Nanobody designs against tRNA pseudouridine synthase C

The target is tRNA pseudouridine synthase C from Gammaproteobacteria.

Target sequence: MLEILYQDPWLVAVNKPAGWLVHRSWLDRDEKVVVMQTVRDQIGQHVFTAHRLDRPTSGVLLMGLSSEAGRRLAQQFRAAPHP

Starting nanobody, numbered sequentially along the chain: EVQLQASGGGLVQAGGSLRLSCAASGRTSNTFLSAWFRQAPGKEREFVTAILPSTGVASYTDSVKGRFTISRDNAKNTVYLEMNSLKPEDTAVYYCATLVRLPGGNPSEFGYTLYWGQGTQVTVSS

The predicted pose of the binder on its target:
């Protein structure tokens, strides 16, 4: 269903459609078009957040294929250059 | 050991255009993803756009969609951000970032490193 742009043992990249949630929260529990759940079902394994795109944003979304990969990616995206 | 140099910022009137460049040097052969972030005064750094060079697929934050275009010149190892219809709200320091897969690493090991440039100032006057 989602276009898989790249996959290796550590990460998957998908082309996120506009209007899809990346991650379901308690407030969004009734939403049916959730990227992380859809990718998990397509590739048969759990995926983990590395960064977020807003719901209306389309395009490249990276996800980790383990909690460690997701954490390492997210940590690097949060690292800021200091002015 | 990748170095990123962002340039092309400046002062521009609302409605104007700028083209930012992010030149990469060092071990650039396995660039996996290139991105631009920005940080306005007193605000946290925010995502603007990213591109996968292998496919050309890009993503944009909603506030810039239709106005900004990311592209890459693979021969020059340079990423561009074309910024059109600029608004005062676009005023920020723009940072480029590049996610590189280590070329000599074991394929079964996590080998992605994100590198950041120093930033280039964009100021949009009303």
């Amino acid at each position: 269903m989602l276009e898989i742009l790249y996959q290796d043992p550590w990460l998957v990249a998908v082309n996120k459609p506009a209007g899809w949630l990346v991650h379901r929260s308690w407030l969004d529990r009734d939403e049916k078009v959730v990227v992380m759940q859809t990718v998990r079902d397509q590739i048969g394994q759990h995926v983990f957040t590395a960064h977020r795109l807003d719901r209306p944003t389309s395009g490249v979304l990276l996800m980790g294929l383990s909690s460690e990969a997701g954490r390492r990616l997210a940590q690097q995206f949060r690292a800021a250059p200091h002015p | 050991e990748v170095q990123l140099q962002a340039s092309g910022g400046g002062l521009v009137q609302a409605g104007g255009s700028l083209r930012l460049s992010c030149a990469a040097s060092g071990r650039t052969s396995n660039t996996f993803l290139s991105a631009w972030f920005r940080q306005a005064p007193g605000k946290e750094r925010e995502f603007v756009t990213a591109i996968l060079p292998s496919t050309g697929v890009a993503s944009y934050t909603d506030s810039v969609k239709g106005r900004f275009t990311i592209s890459r010149d693979n021969a020059k190892n340079t990423v561009y951000l074309e910024m059109n219809s600029l608004k005062p709200e676009d005023t920020a320091v723009y940072y480029c970032a590049t996610l590189v897969r280590l070329p000599g690493g074991n394929p079964s090991e996590f080998g992605y490193t994100l590198y950041w440039g120093q930033g280039t100032q964009v100021t949009v006057s009303s």

All structures and binding outcomes here are predictions from modeled interfaces, not measurements.

The predicted consequence of Y112W, in the binder's CDR3, is stronger binding. The tyrosine hydrogen-bonds to target Y6 and D8 and rests against L11. Tryptophan keeps the D8 bond, the L11 contact and a backbone bond to target Q76, and now packs against Y6. Its broader ring probably covers this patch better while still offering a hydrogen-bond donor. This design becomes the baseline.

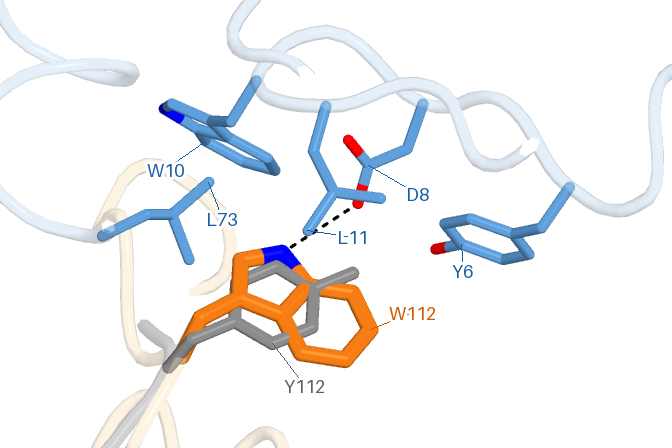
Y112W beside target Y6, D8 and L11, with the old side chain gray, the new one orange and target residues blue. Each close-up shows one of several predicted models, with close polar atoms joined by dashes; the text counts only contacts that most of the models share.

Introducing S59T in CDR2 with R101K and F110L in CDR3 sharply lowers predicted affinity. In the baseline, binder F110 nestles among target W10, A69, R72 and L73. Losing that ring may matter, but the variant cannot be placed reliably, so the cause is open. The baseline stands.

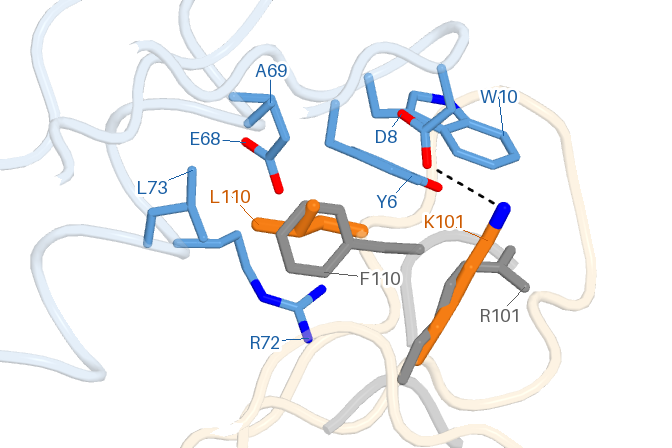
F110L and R101K near target D8, W10, R72 and L73.

In the S59T and R101M variant, the binder's modeled hold is weaker. Threonine gives up the serine's hydrogen bond to target N15 for one to the V60 backbone and adds contact with L53. Methionine leans on target W10 as arginine did. These contacts do not clearly explain the loss, and neither change is kept.

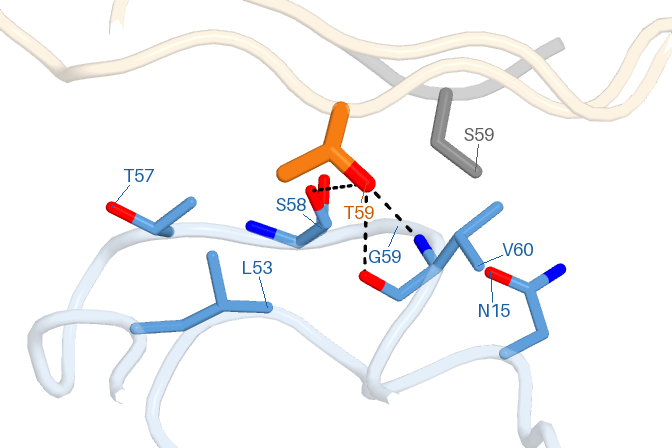
S59T near target N15, L53, G59 and V60.

The computed consequence of A50I in CDR2 with E109L in CDR3 is weakened binding. Isoleucine reaches target V60, but binder L33 loses its own contact there, so one nonpolar group may simply displace another. The leucine only grazes target W10 and R72. Both changes are dropped.

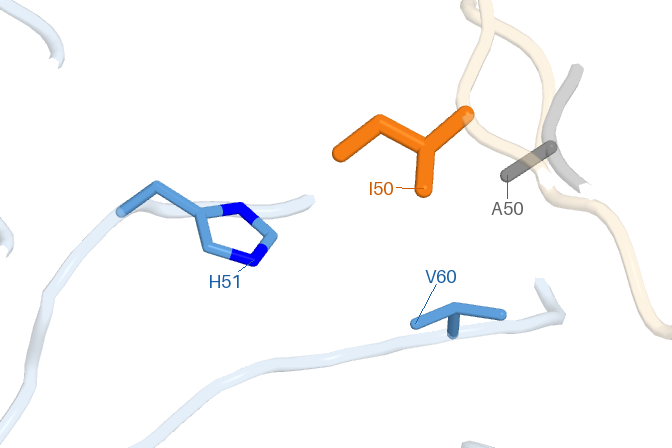
A50I beside target H51 and V60.

Introducing L52V in CDR2 with F110D and L114F in CDR3 greatly lowers expected affinity. The replaced residues meet target L5, the W10 patch, and Q76 and F77, respectively. Aspartate would put a charge in largely nonpolar surroundings, a plausible cost, but no dependable structure emerges to confirm it. The baseline is unchanged.

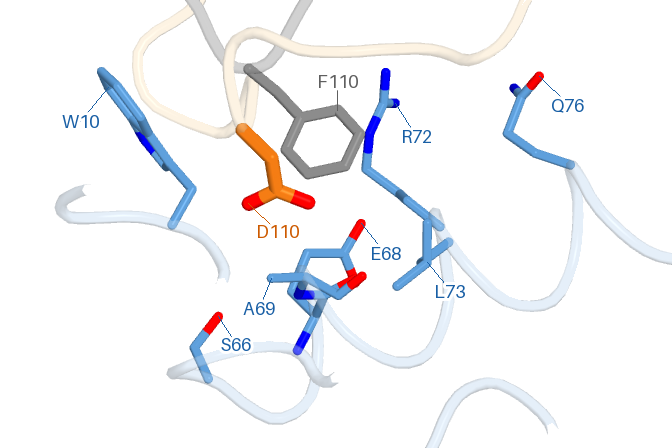
F110D among target W10, A69, R72 and L73.

In the S59V and F110I variant, the predicted hold is weaker. Valine spreads onto target L5 and V60 but forfeits the N15 hydrogen bond. Isoleucine gains target E68 and a backbone bond to R72 while losing L73, and binder W112 loses its bond to Q76. The new contacts apparently do not repay these losses, and the design is set aside.

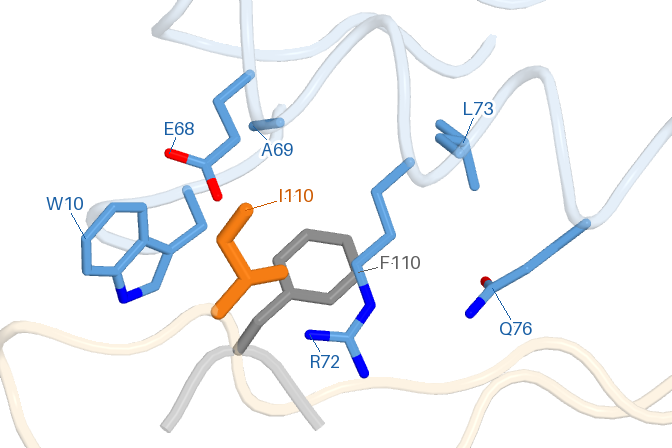
F110I near target W10, E68, R72 and L73.

The modeled consequence of F110Y alone is much weaker binding. Only a hydroxyl is added, yet no trustworthy placement results. On this baseline, the site between target W10 and L73 may lack room or a partner for that group. Phenylalanine stays.

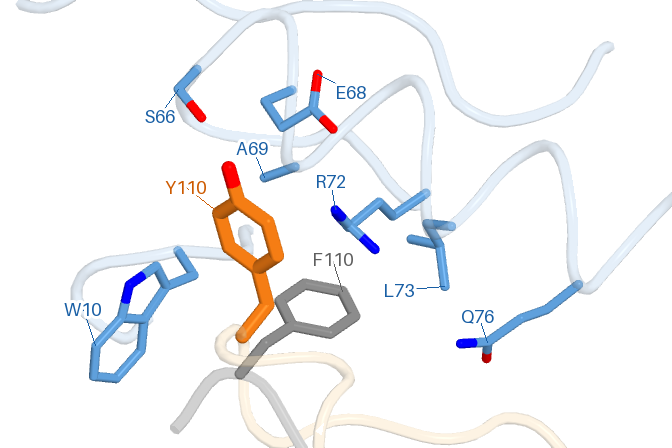
F110Y among target W10, A69, R72 and L73.

Introducing F32L in CDR1 with G111P in CDR3 raises predicted affinity. Leucine keeps the contact with target Y6 and adds L11. Proline rests against target W10, where glycine made no lasting contact, and may also stiffen the loop. Binder R101 gains a salt bridge to target D8, and binder L99 reaches L73. The credit cannot be divided, and both changes enter the baseline.

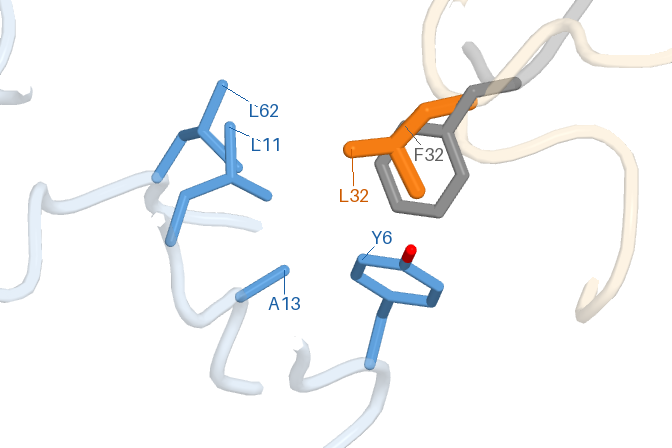
F32L beside target Y6, L11 and L62.

In the L32I and T113D variant, the computed hold is far weaker. Isoleucine loses target L11, while the CDR3 aspartate gains a hydrogen bond to Q76. The whole binder shifts, pulling its L52 off target V60 and its V57 off L5, which may outweigh the new bond. Neither change is retained.

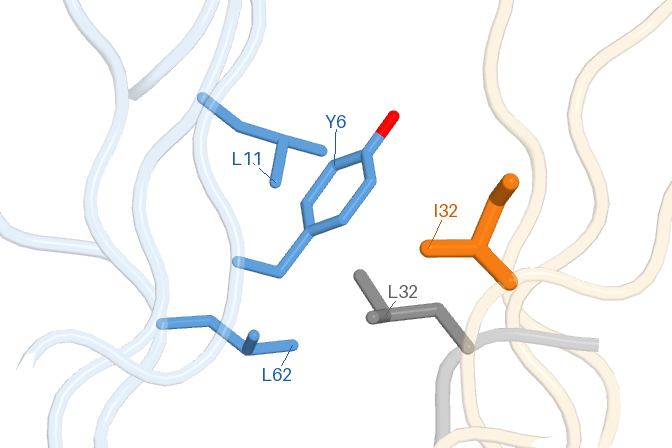
L32I beside target Y6, L11 and L62.

The expected consequence of L33M, S59M and F110V is greatly weakened binding. M33 sits more firmly against target V60 and L62, but M59 loses the serine's hydrogen bond to the V60 backbone, and the smaller V110 falls short of L73. Binder L52 and V57 also lose contacts, so the damage looks widespread. The baseline stands.

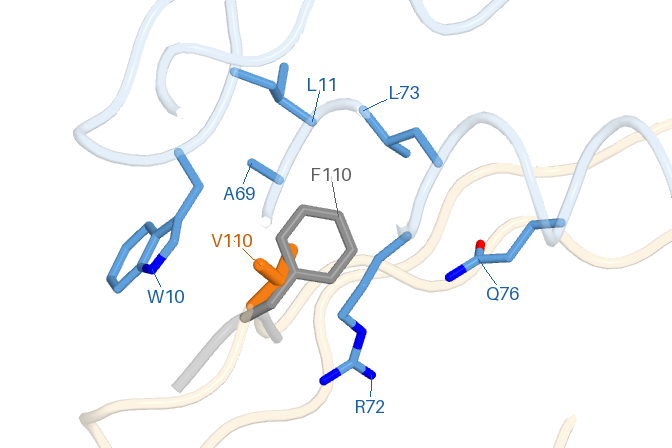
F110V near target W10, A69, R72 and L73.

Introducing A58P into CDR2 leaves predicted affinity about the same. The alanine only brushes the target, while the proline variant forms a backbone-to-backbone hydrogen bond with target V60. That bond brings no evident gain, and alanine stays.

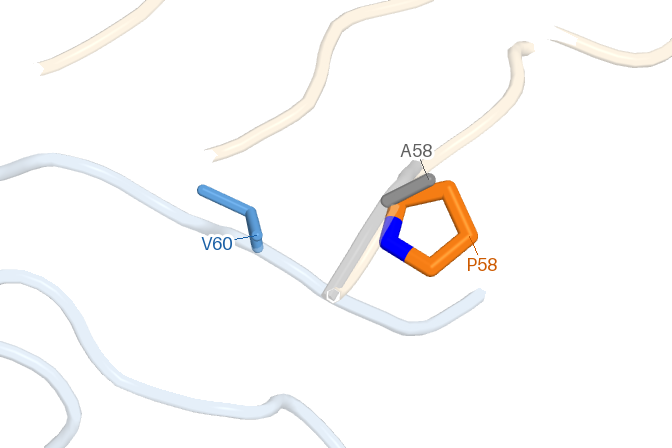
A58P beside target V60.

In the T113Q variant, the modeled hold is essentially unchanged. The longer side chain turns a glancing contact with target Q76 into a hydrogen bond, which may be worth little if it merely replaces bonds to water. The change is not adopted.

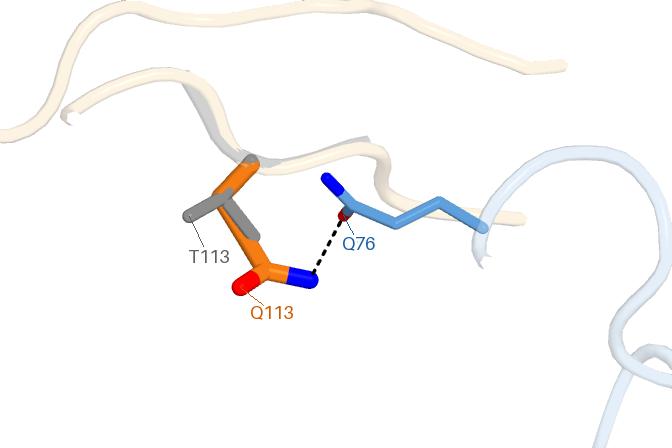
T113Q beside target Q76.

The predicted consequence of L33Y, R101K and F110Y is strengthened binding. Where the CDR1 leucine skimmed target V60 and L62, tyrosine lies against both and extends to F77. Lysine loses the D8 salt bridge, and Y110 keeps target W10, A69 and R72 but not L73. The wider coverage by Y33 is a plausible source of the gain, though it is not isolated. F110Y fared badly alone on an earlier baseline, so its effect seems to depend on context. All three changes join the baseline.

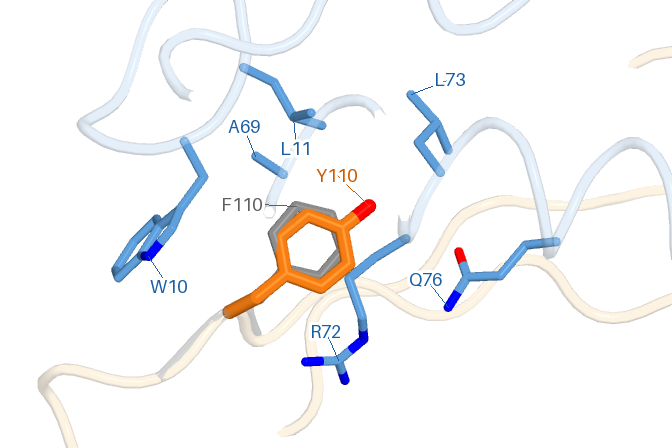
F110Y near target W10, A69, R72 and L73.

Introducing Y33A with Y110W sharply lowers computed affinity. Alanine abandons target V60, L62 and F77. Tryptophan adds target L11 and L73, but this apparently cannot make up for the uncovered nonpolar surface, and the larger ring may carry its own cost. Both tyrosines stay.

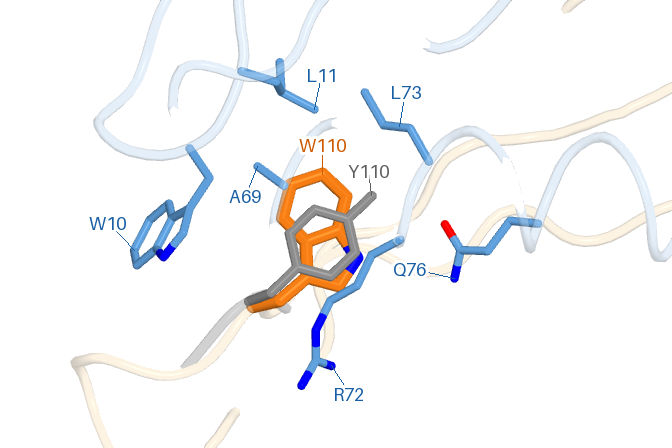
Y110W among target W10, L11, R72 and L73.

In the S108Y, P111G and L114W variant, the expected hold is much weaker. Y108 remains at the fringe of target W10, and glycine gives up most of the proline's contact with that ring. W114 reaches target L73 but loses the backbone bond to Q76. A looser CDR3 could be responsible, and all three changes are discarded.

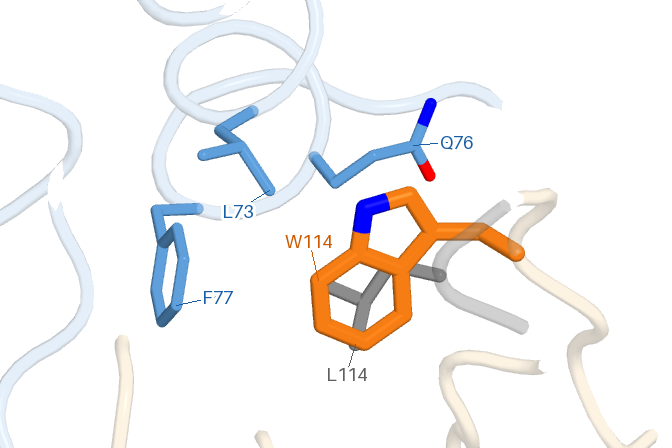
L114W beside target L73, Q76 and F77.

The modeled consequence of S59T, L99Y and P111E is far weaker binding. Threonine loses a hydrogen bond to the backbone of target S58. Y99 keeps target L73 and adds a bond to Q76, while glutamate still touches W10. These modest differences do not explain so large a drop, though losing proline's rigidity may contribute. The baseline stands.

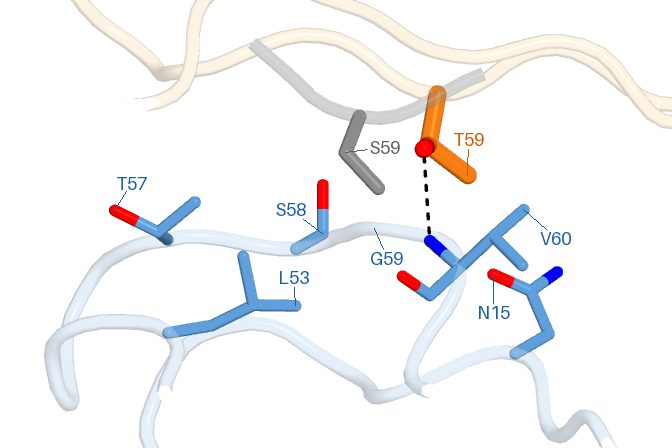
S59T near target S58, G59 and V60.

Introducing A50S with T113Q raises predicted affinity. Serine just reaches target V60, and glutamine, like the threonine before it, only grazes Q76, so the contacts offer no clear explanation. T113Q was neutral alone, but on a different baseline, which leaves the credit unassigned. Both changes are carried forward.

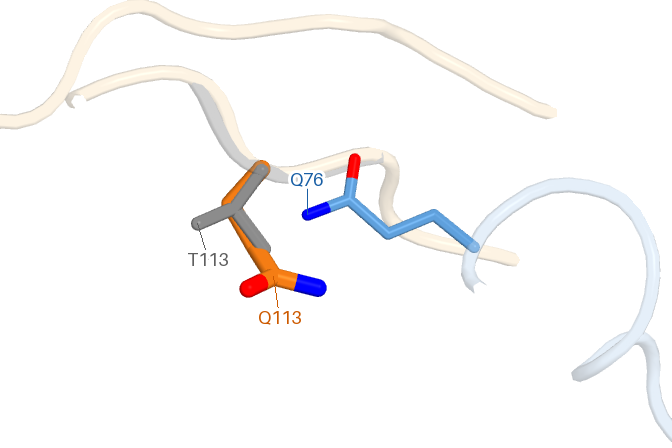
T113Q beside target Q76.

In the Y33M and Y110R variant, the computed hold is far weaker. Methionine keeps target V60 and L62 but misses F77, and arginine retains only a faint contact with W10. Binder L99 also leaves target L73, and W112 loses its Q76 bond. Flexible chains seem poor substitutes for this pair of rings, and the baseline is kept.

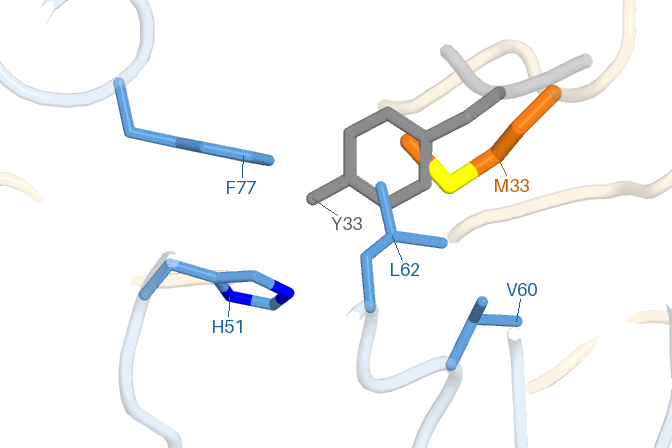
Y33M near target V60, L62 and F77.

The best design carries F32L, L33Y, A50S, R101K, F110Y, G111P, Y112W and T113Q. It has a confidently modeled interface and is predicted to bind far better than the start.

Final sequence: EVQLQASGGGLVQAGGSLRLSCAASGRTSNTLYSAWFRQAPGKEREFVTSILPSTGVASYTDSVKGRFTISRDNAKNTVYLEMNSLKPEDTAVYYCATLVKLPGGNPSEYPWQLYWGQGTQVTVSS

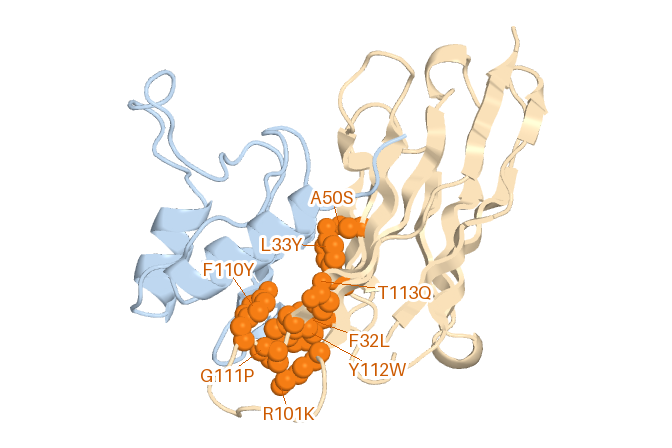
The final complex, with the target pale blue, the binder pale orange and side chains that differ from the start as orange spheres.

The predictions favor a binder that covers the target's nonpolar strand residues and the neighboring helix. In CDR3, they favor tryptophan at 112, lying against target Y6 and L11 and bonding to D8, the only gain traced to a single change. They also favor proline at 111 against target W10, a phenylalanine or tyrosine ring at 110 depending on context, and leucine at 114 against target Q76 and F77, with the backbone bonds to Q76 intact.

In CDR1, the preferred residues are leucine at 32 beside target Y6 and tyrosine at 33 spanning V60, L62 and F77. In CDR2, nonpolar L52 and V57 cover target L5 and V60, while the small, polar S59 bonds to the target backbone. Framework residues F37, R45 and W116 hold the stretch from target F77 to P81.

The predictions discourage aliphatic or charged residues at binder position 110, larger residues at 59, and removing Y33 or P111, although all of these were tested alongside other changes. An extra hydrogen bond from binder position 58 or 113 is not, by itself, expected to help.